Student: The target is a thioesterase domain-containing protein from Betaproteobacteria: MKHLQAELAQPKQDFFGTHIPLMQHLGLQTVSSTEQEVITFLPWQACNANSRADVHGGTLMAILDFTLSAAARAQRPGSGMATIDMNSQFLLPARGDVWFKAQCLYLEGDTAYCEGGGYDEKERLLVKAAATFRVVRGS

The starting nanobody, numbered sequentially along its chain, is: EVQLVESGGGLVQPGRSLTLSCAASGSITRFDPMGWYRQAPGKQRELVAAIIFSYKDYADSVKGRFTISRDNAKNSIYLQMNSLRPEDTALYYCARKTMGRNPGIYWGQGTQVTVSS

Predicted structure:
């Protein structure tokens, strides 16, 4: 219950209890973190846009790295995660605000496998990713 | 402006059931965390149940008796309260964490639940 209270609290500047400077630069916001899933939110901003005013694919990949790694960290609280690889598929243009959801599907030893995606306000899937992470000492 | 309106409170006998409803003025998504809080006289407001997407959680004092649900088509969440006890007497509030254009935490005015013989 305690982390659900934190999830309903006012938005914070940290990333689920961790200070990560890139979060503020991108404008990323946290929504929730549970053992079942992690949800984050990226408001549309011109500084993150491509030449067509859609959210840049590189920005979407960055937020997916944040969100998928947080799903892994939810399985091992107190640990850090180092990205080994990530594969993304871009399915629809991200023309506005994007919600991201991720799950850790497998964790054995120090290797986690996560999947996730980015959705628009109508819950259409815009982008998806899969990634593996090394569990490292908590930062 | 997002408004939340609770309903379904009342006076009931111990052991009986009530269903609380919370209607939102704007569209809700399954990504918005929502929940039910309660405040008894002289006590601090406490979280009773929360829902985000498919995940639900409950305060220990209500586990097995209360169930939260969400119907996005009706812009509503519900709290089914079974096996009510006198210690469940409180003002029950709906809460919503909203992202997007008007981000923030939004509260309803509350609906009173009184469990008394």
């Amino acid at each position: 219950m305690k982390h659900l209270q934190a999830e309903l609290a006012q938005p914070k500047q940290d990333f689920f209890g961790t200070h990560i400077p890139l979060m503020q630069h991108l404008g990323l916001q946290t929504v929730s973190s549970t053992e079942q899933e992690v949800i984050t939110f990226l408001p549309w901003q011109a500084c993150n846009a491509n030449s067509r005013a859609d959210v840049h694919g590189g920005t979407l990949m960055a937020i997916l790295d944040f969100t998928l790694s947080a799903a892994a960290r939810a399985q091992r609280p107190g640990s850090g995660m180092a990205t080994i690889d990530m594969n993304s598929q871009f399915l629809l243009p991200a023309r506005g605000d994007v919600w991201f959801k991720a799950q850790c599907l497998y964790l054995e030893g120090d290797t986690a496998y996560c999947e996730g995606g980015g959705y628009d306000e109508k819950e259409r899937l815009l982008v998806k990713a899969a990634a593996t992470f090394r569990v490292v000492r908590g930062s | 402006e997002v408004q939340l309106v609770e309903s379904g409170g009342g006076l009931v006998q111990p052991g009986r059931s009530l269903t609380l409803s919370c209607a939102a003025s704007g569209s809700i998504t399954r990504f918005d965390p929502m929940g039910w809080y309660r405040q008894a006289p002289g006590k601090q407001r406490e979280l009773v149940a929360a829902i985000i997407f498919s995940y639900k959680d409950y305060a220990d004092s209500v586990k097995g008796r209360f169930t939260i649900s969400r119907d996005n088509a009706k812009n509503s969440i519900y709290l089914q309260m079974n096996s009510l006890r006198p210690e469940d007497t409180a003002l029950y509030y709906c809460a919503r964490k909203t992202m997007g254009r008007n981000p923030g935490i939004y509260w309803g005015q509350g609906t009173q639940v009184t469990v008394s013989s």

All structures and binding outcomes here come from computational predictions, not measurements.

Does F31V give the target a stronger partner than the starting design?

Tutor: No, a weaker one is predicted. Phe31, in the binder's CDR1, rests against target Ile39, Trp99, Tyr119 and Glu123. Valine is probably too short to fill this largely hydrophobic patch, though the variant cannot be placed reliably.

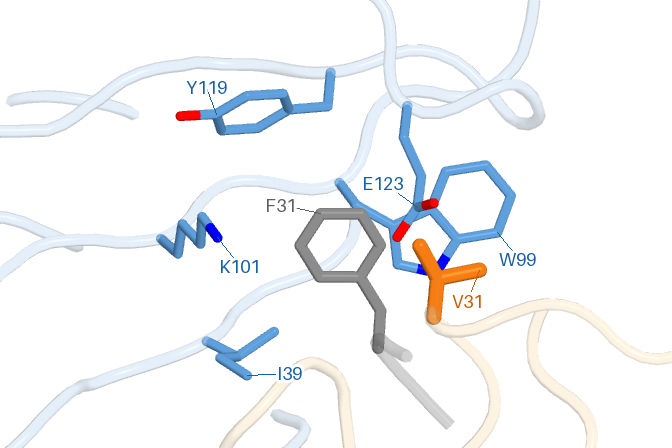
F31V, with the old side chain gray, the new one orange, and target Ile39, Trp99, Tyr119 and Glu123 blue. Dashes in these pictures mark polar contacts in a single prediction; the text follows the consensus of the predictions, so the two can differ.

Student: Say we put R30Y into the starting design. Gain, loss, or no real change?

Tutor: A predicted loss. Arg30 in CDR1 makes a salt bridge and a backbone hydrogen bond with target Glu123. Tyrosine lacks the positive charge, a plausible cause, but its own contacts are uncertain.

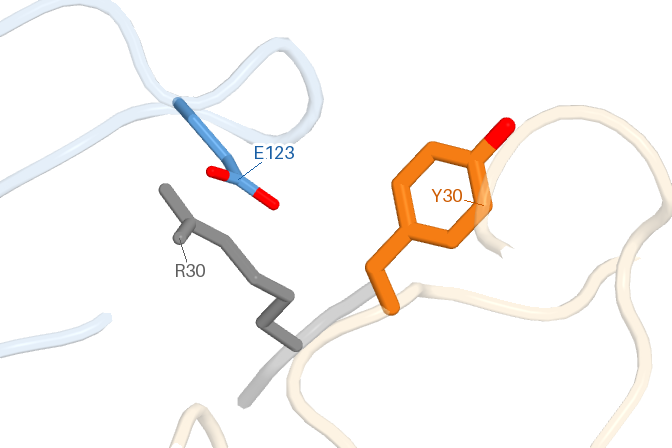
R30Y laid onto the earlier design's pose, beside target Glu123.

Student: Does T29N/F53W/Y55H weaken or strengthen the association?

Tutor: It does neither in the model, so the starting design stays. In CDR2, Phe53 touches target Glu37 and Lys101, whereas Trp53 spreads over Ile39, Trp99, Lys101, Tyr119 and Glu123, hydrogen bonding to the last. However, His55 only grazes the target where Tyr55 leans on its Leu4 and Thr34, and binder Arg30 loses its backbone hydrogen bond. Binder position 29 remains marginal. Gains and losses may cancel.

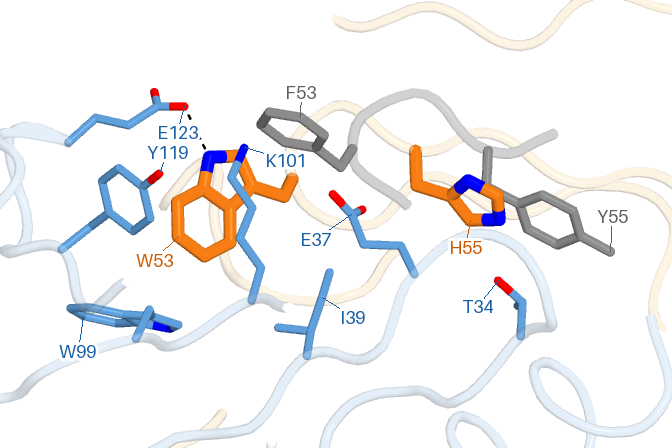
F53W and Y55H among target Thr34, Glu37, Trp99, Lys101 and Glu123.

Student: Is binding preserved, improved, or reduced following F53Y/M99F?

Tutor: Predicted binding improves, making this the best design so far. Binder Tyr53 keeps target Glu37 and Lys101 and adds Ile39. In CDR3, Phe99 gives up methionine's contact with target Gln29 but retains Val31 and Phe41. A rigid ring may suit those nonpolar strand residues better than a flexible chain, though neither mutation can be credited alone.

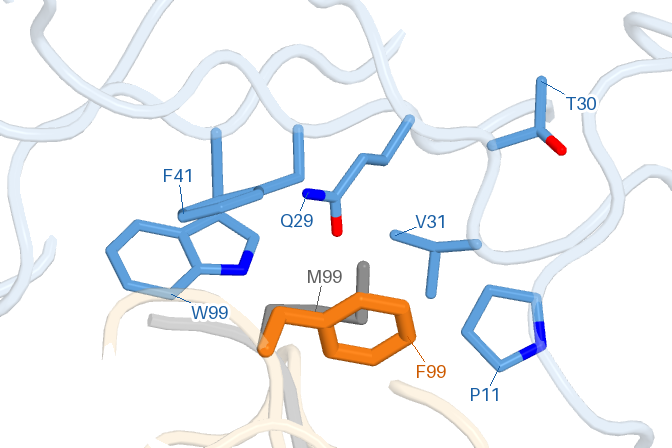
M99F near target Gln29, Val31, Phe41 and Trp99.

Student: How would you characterise the impact of Y53P on that design's bound state?

Tutor: The modelled bound state is destabilised. Binder Pro53 touches only target Ile39, giving up Glu37 and Lys101, and binder Phe31 and Ile52 each lose a contact. Proline has little reach and restricts the backbone, so it may also distort CDR2.

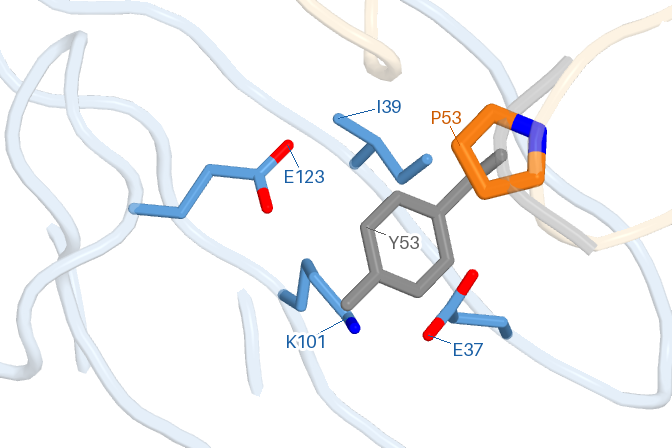
Y53P beside target Glu37, Ile39 and Lys101.

Student: True or false: R30K/P33L/D57T would cost the binder some binding.

Tutor: True, and the predicted loss is large. Beforehand, binder Arg30 pairs with target Glu123, Pro33 lies against target Val31, and Asp57 touches target His3. The variant has no dependable pose, so contacts cannot identify the cause. Lysine keeps the charge, but replacing proline could loosen CDR1, and threonine removes an acid from CDR2.

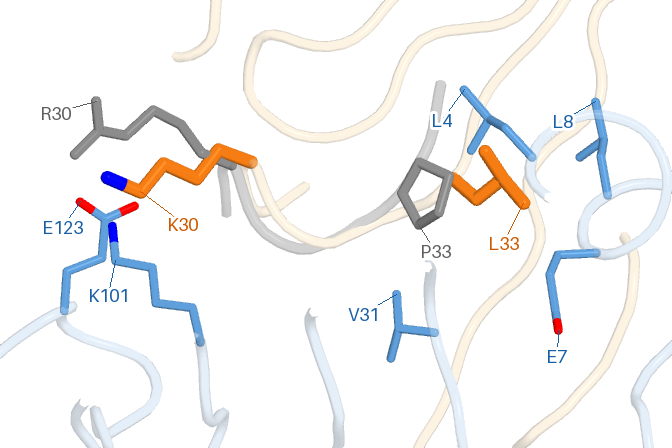
P33L and R30K with target Leu8, Val31 and Glu123.

Student: Does F31L give the target a stronger partner than the best design so far?

Tutor: No, a far weaker one is predicted, with no trustworthy placement. Leucine is hydrophobic, yet like valine it fails to replace binder Phe31 against target Ile39, Trp99, Tyr119 and Glu123. This suggests that the patch needs a broad, flat aromatic ring.

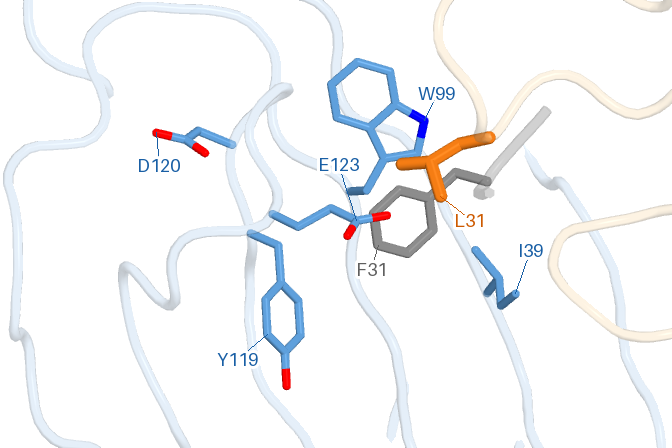
F31L among target Ile39, Trp99, Tyr119 and Glu123.

Student: Suppose we introduce I52V. Gain, loss, or no real change?

Tutor: A computed gain, and the mutation is carried forward. Ile52 in CDR2 touches target Leu4 and Ser32. Valine keeps only Ser32, while binder Pro33 picks up target Leu8. Trimming one carbon may let neighbouring residues settle against the target's helix, although the contacts do not clearly explain the gain.

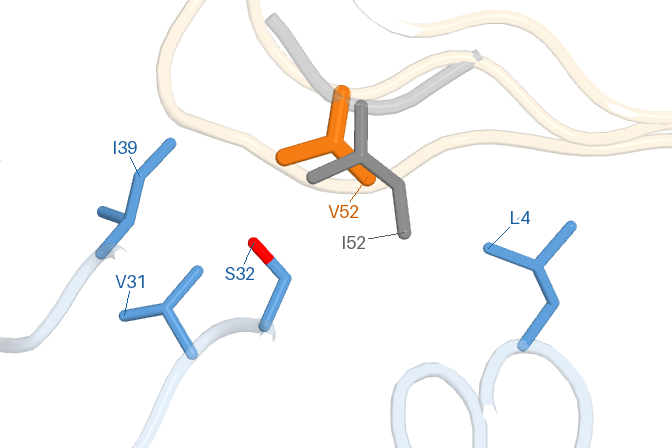
I52V near target Leu4, Val31, Ser32 and Ile39.

Student: Does T29K/K97F weaken or strengthen the association?

Tutor: It is predicted to weaken it. Lys97 in CDR3 lies along target Glu7 and Leu8 and hydrogen bonds to the Glu7 backbone. Phenylalanine cannot donate that bond and meets target Leu4 and Ala6 instead, while binder Tyr37 and Ile105 both lose target Leu8. New contacts, including binder Lys29 against target Glu121, apparently do not compensate.

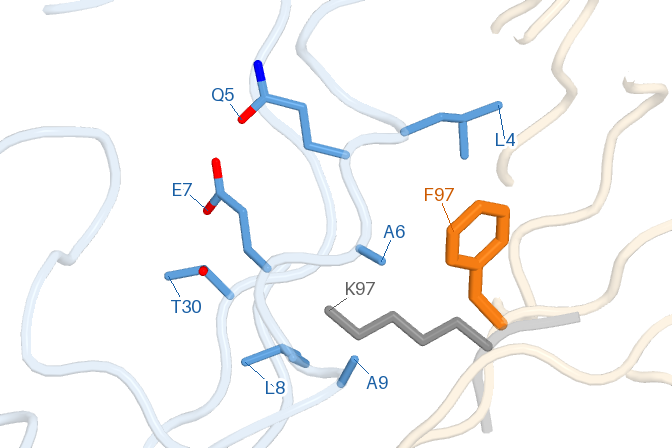
K97F beside target Leu4, Ala6, Glu7 and Leu8.

Student: Is binding preserved, improved, or reduced following I105Q?

Tutor: Preserved, according to the prediction, so Ile105 stays. This CDR3 residue touches target Leu8, Ala9 and Gln10, whereas glutamine hydrogen bonds to the Leu8 backbone. A polar bond seems to be a fair exchange for the packing here.

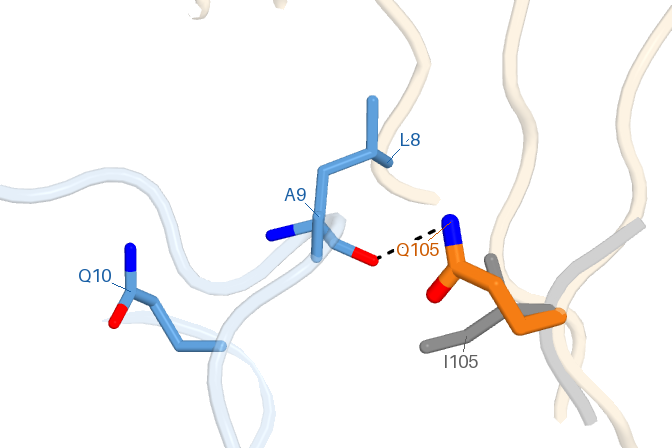
I105Q with target Leu8, Ala9 and Gln10.

Student: What is the impact of Y58F/F99I on the bound state?

Tutor: It is strongly destabilised in the model, leaving no reliable pose. Tyr58 in CDR2 only brushes target Met1, while binder Phe99 sits on target Val31 and Phe41. Exchanging that ring for a smaller, branched side chain is the likelier cause, but Y58F cannot be excluded.

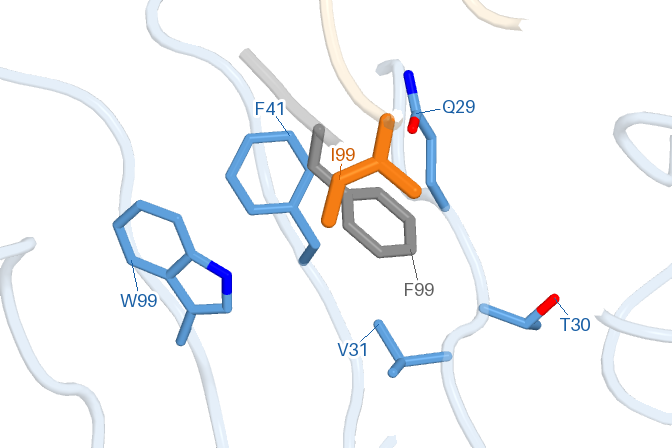
F99I near target Val31, Phe41 and Trp99.

Student: True or false: D57R would cost some binding.

Tutor: True, binding is expected to fall. Binder Asp57 touches target Met1 and hydrogen bonds to its backbone. Arginine instead bonds to target His3 and rests on Leu4. An acid can accept a backbone hydrogen bond and may suit the positive amino terminus of the target chain as modelled, whereas arginine reverses that charge.

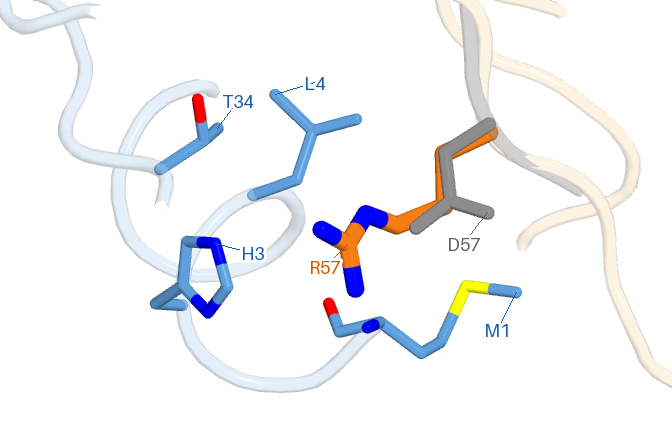
D57R beside target Met1, His3 and Leu4.

Student: Does Y55S make a stronger partner than the best design so far?

Tutor: Yes, a stronger one is predicted, and it is kept. Binder Tyr55 leans on target Leu4 and Thr34. Serine gives up Leu4 but hydrogen bonds to Thr34. Backbone hydrogen bonds also appear between binder Ser54 and target Glu37, and between binder Arg30 and target Glu123. The small side chain may let CDR2 approach the target's strands more closely.

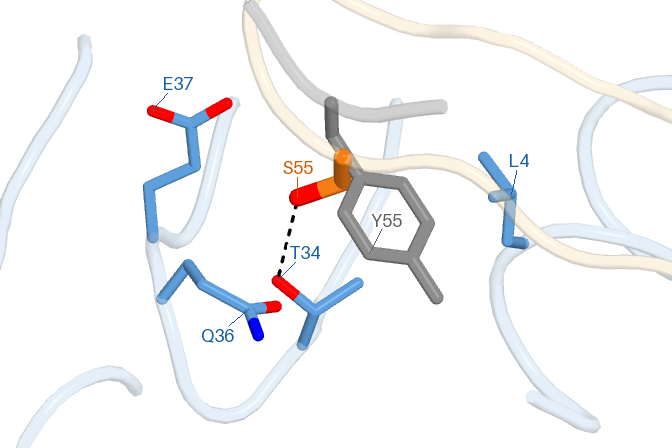
Y55S with target Leu4, Thr34 and Glu37.

Student: Say we add Y53W/D57E/F99Y. Gain, loss, or no real change?

Tutor: A predicted gain, giving a new best design so far. Binder Trp53 keeps target Glu37 and Lys101 and trades Ile39 for Glu123. Binder Glu57 keeps target Met1 and Leu4 and makes the Met1 backbone hydrogen bond, which aspartate lacks in the preceding design.

Binder Tyr99 retains target Val31, Phe41 and Trp99 and adds a hydrogen bond to Glu7, while binder Arg101 gains a salt bridge to target Glu121. Each mutation preserves the side chain's character while extending its reach, but their contributions cannot be separated.

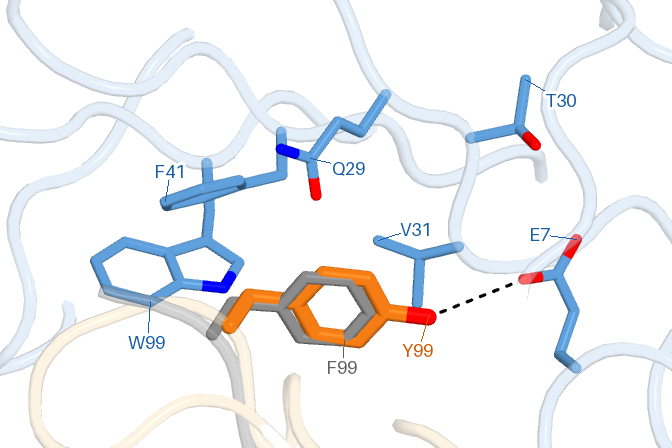
F99Y among target Glu7, Val31, Phe41 and Trp99.

Student: Does W53E/G100V/R101N weaken or strengthen the association?

Tutor: It greatly weakens the predicted association. Replacing binder Trp53 with glutamate creates a salt bridge to target Lys101 but puts a negative charge close to target Glu37. In CDR3, Asn101 loses arginine's salt bridge to target Glu121 and finds no steady partner. Binder Val100 packs against target Phe41 and Trp99, which glycine only skims, but the lost ring, repulsion and missing arginine probably outweigh that.

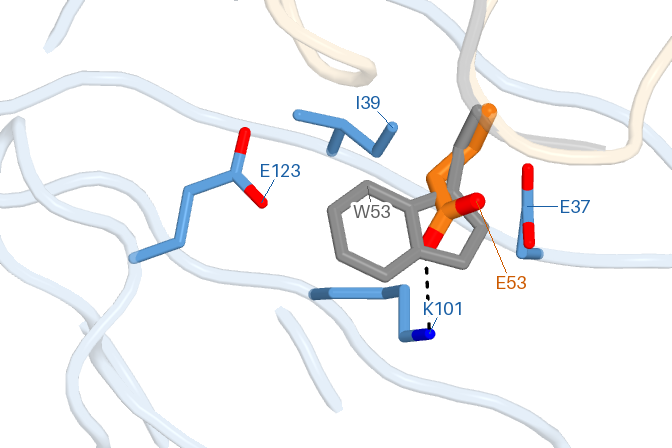
W53E beside target Glu37, Ile39 and Lys101.

Student: Is binding preserved, improved, or reduced following W53Y/E57R/R101F?

Tutor: Reduced in the prediction, and the binder shifts position. Its Tyr53 swaps target Glu123 for Ile39, and its Arg57 loses glutamate's hold on target Met1 and Leu4. Binder Phe101 meets target Pro43 and Gln45 in place of the Glu121 salt bridge. Since Tyr53 serves well in earlier variants, the charge changes are the more plausible causes.

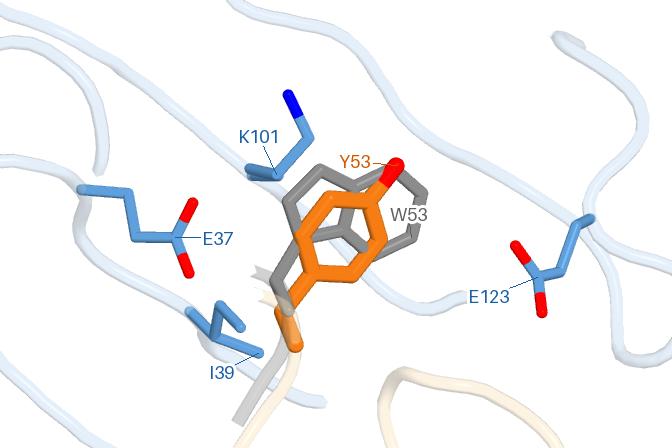
W53Y near target Glu37, Ile39, Lys101 and Glu123.

Student: How does W53N affect the bound state?

Tutor: The computed bound state is destabilised. Binder Asn53 hydrogen bonds to target Glu37 but loses tryptophan's contacts with Lys101 and Glu123. Binder Ser55 also loses its backbone bond to target Glu37, and binder Arg30 ends up near the like charge of target Lys101. A small amide seems a poor substitute for a broad ring.

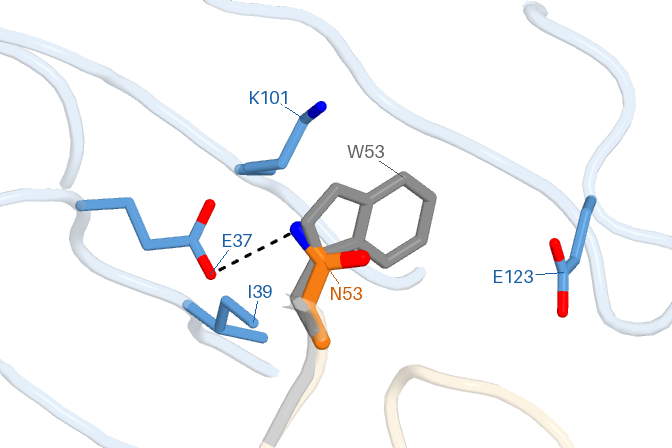
W53N with target Glu37, Lys101 and Glu123.

Student: True or false: E57R/I105W would cost some binding.

Tutor: True, a loss is predicted. Binder Arg57 leaves target Met1 and Leu4 for the Glu7 backbone, and binder Trp105 touches target Leu8 instead of Ala9. Binder Leu47 loses target Gln5, while Ala50 and Val52 lose target Leu4, suggesting a poorer seat for the helix. This fits the other Arg57 variants, though tryptophan may contribute.

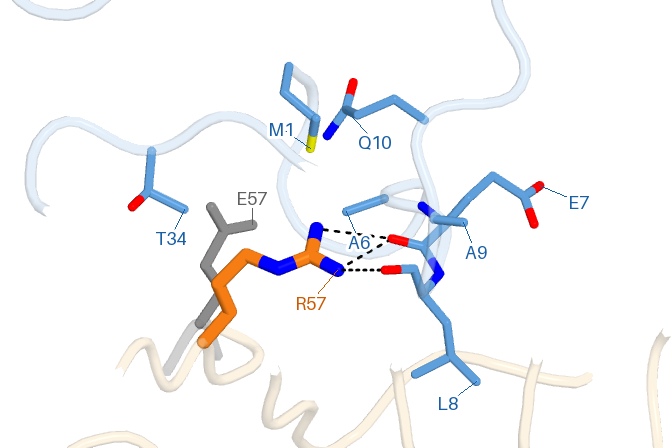
E57R near target Met1, Glu7 and Leu8.

Student: Which design is best overall?

Tutor: The one carrying I52V/F53W/Y55S/D57E/M99Y relative to the start. Its predicted binding is far better than the starting design's, and its interface is modelled with confidence.

Its sequence is: EVQLVESGGGLVQPGRSLTLSCAASGSITRFDPMGWYRQAPGKQRELVAAIVWSSKEYADSVKGRFTISRDNAKNSIYLQMNSLRPEDTALYYCARKTYGRNPGIYWGQGTQVTVSS

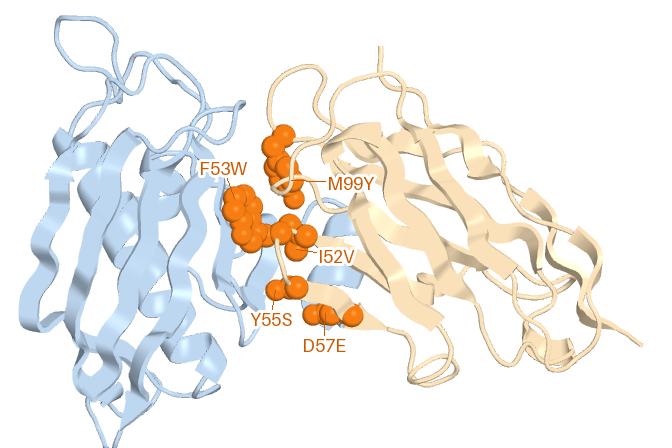
The whole final complex, with the target pale blue, the binder pale orange, and side chains that differ from the start as orange spheres.

Student: What does this target want from a binder?

Tutor: The predictions favor aromatic side chains against its strands. Binder Phe31 covers target Ile39, Trp99 and Tyr119, binder Trp53 spans target Glu37, Lys101 and Glu123, and binder Tyr99 lies on target Val31, Phe41 and Trp99. Nearby in CDR2 they favor smaller residues, with valine at 52 and a hydrogen-bonding serine at 55.

Around this core, they favor an acid at binder position 57 for target Met1, and positive residues at binder positions 30, 97 and 101 for target Glu123, Glu7 and Glu121 respectively. The evidence for 97, 99 and 101 comes only from combined mutations. Binder position 105 accepts isoleucine or glutamine.

They disfavor valine or leucine at binder position 31, tyrosine at 30, proline or small polar and acidic residues at 53, and arginine at 57. A new hydrogen bond or salt bridge does not appear to repay the loss of the ring at 53.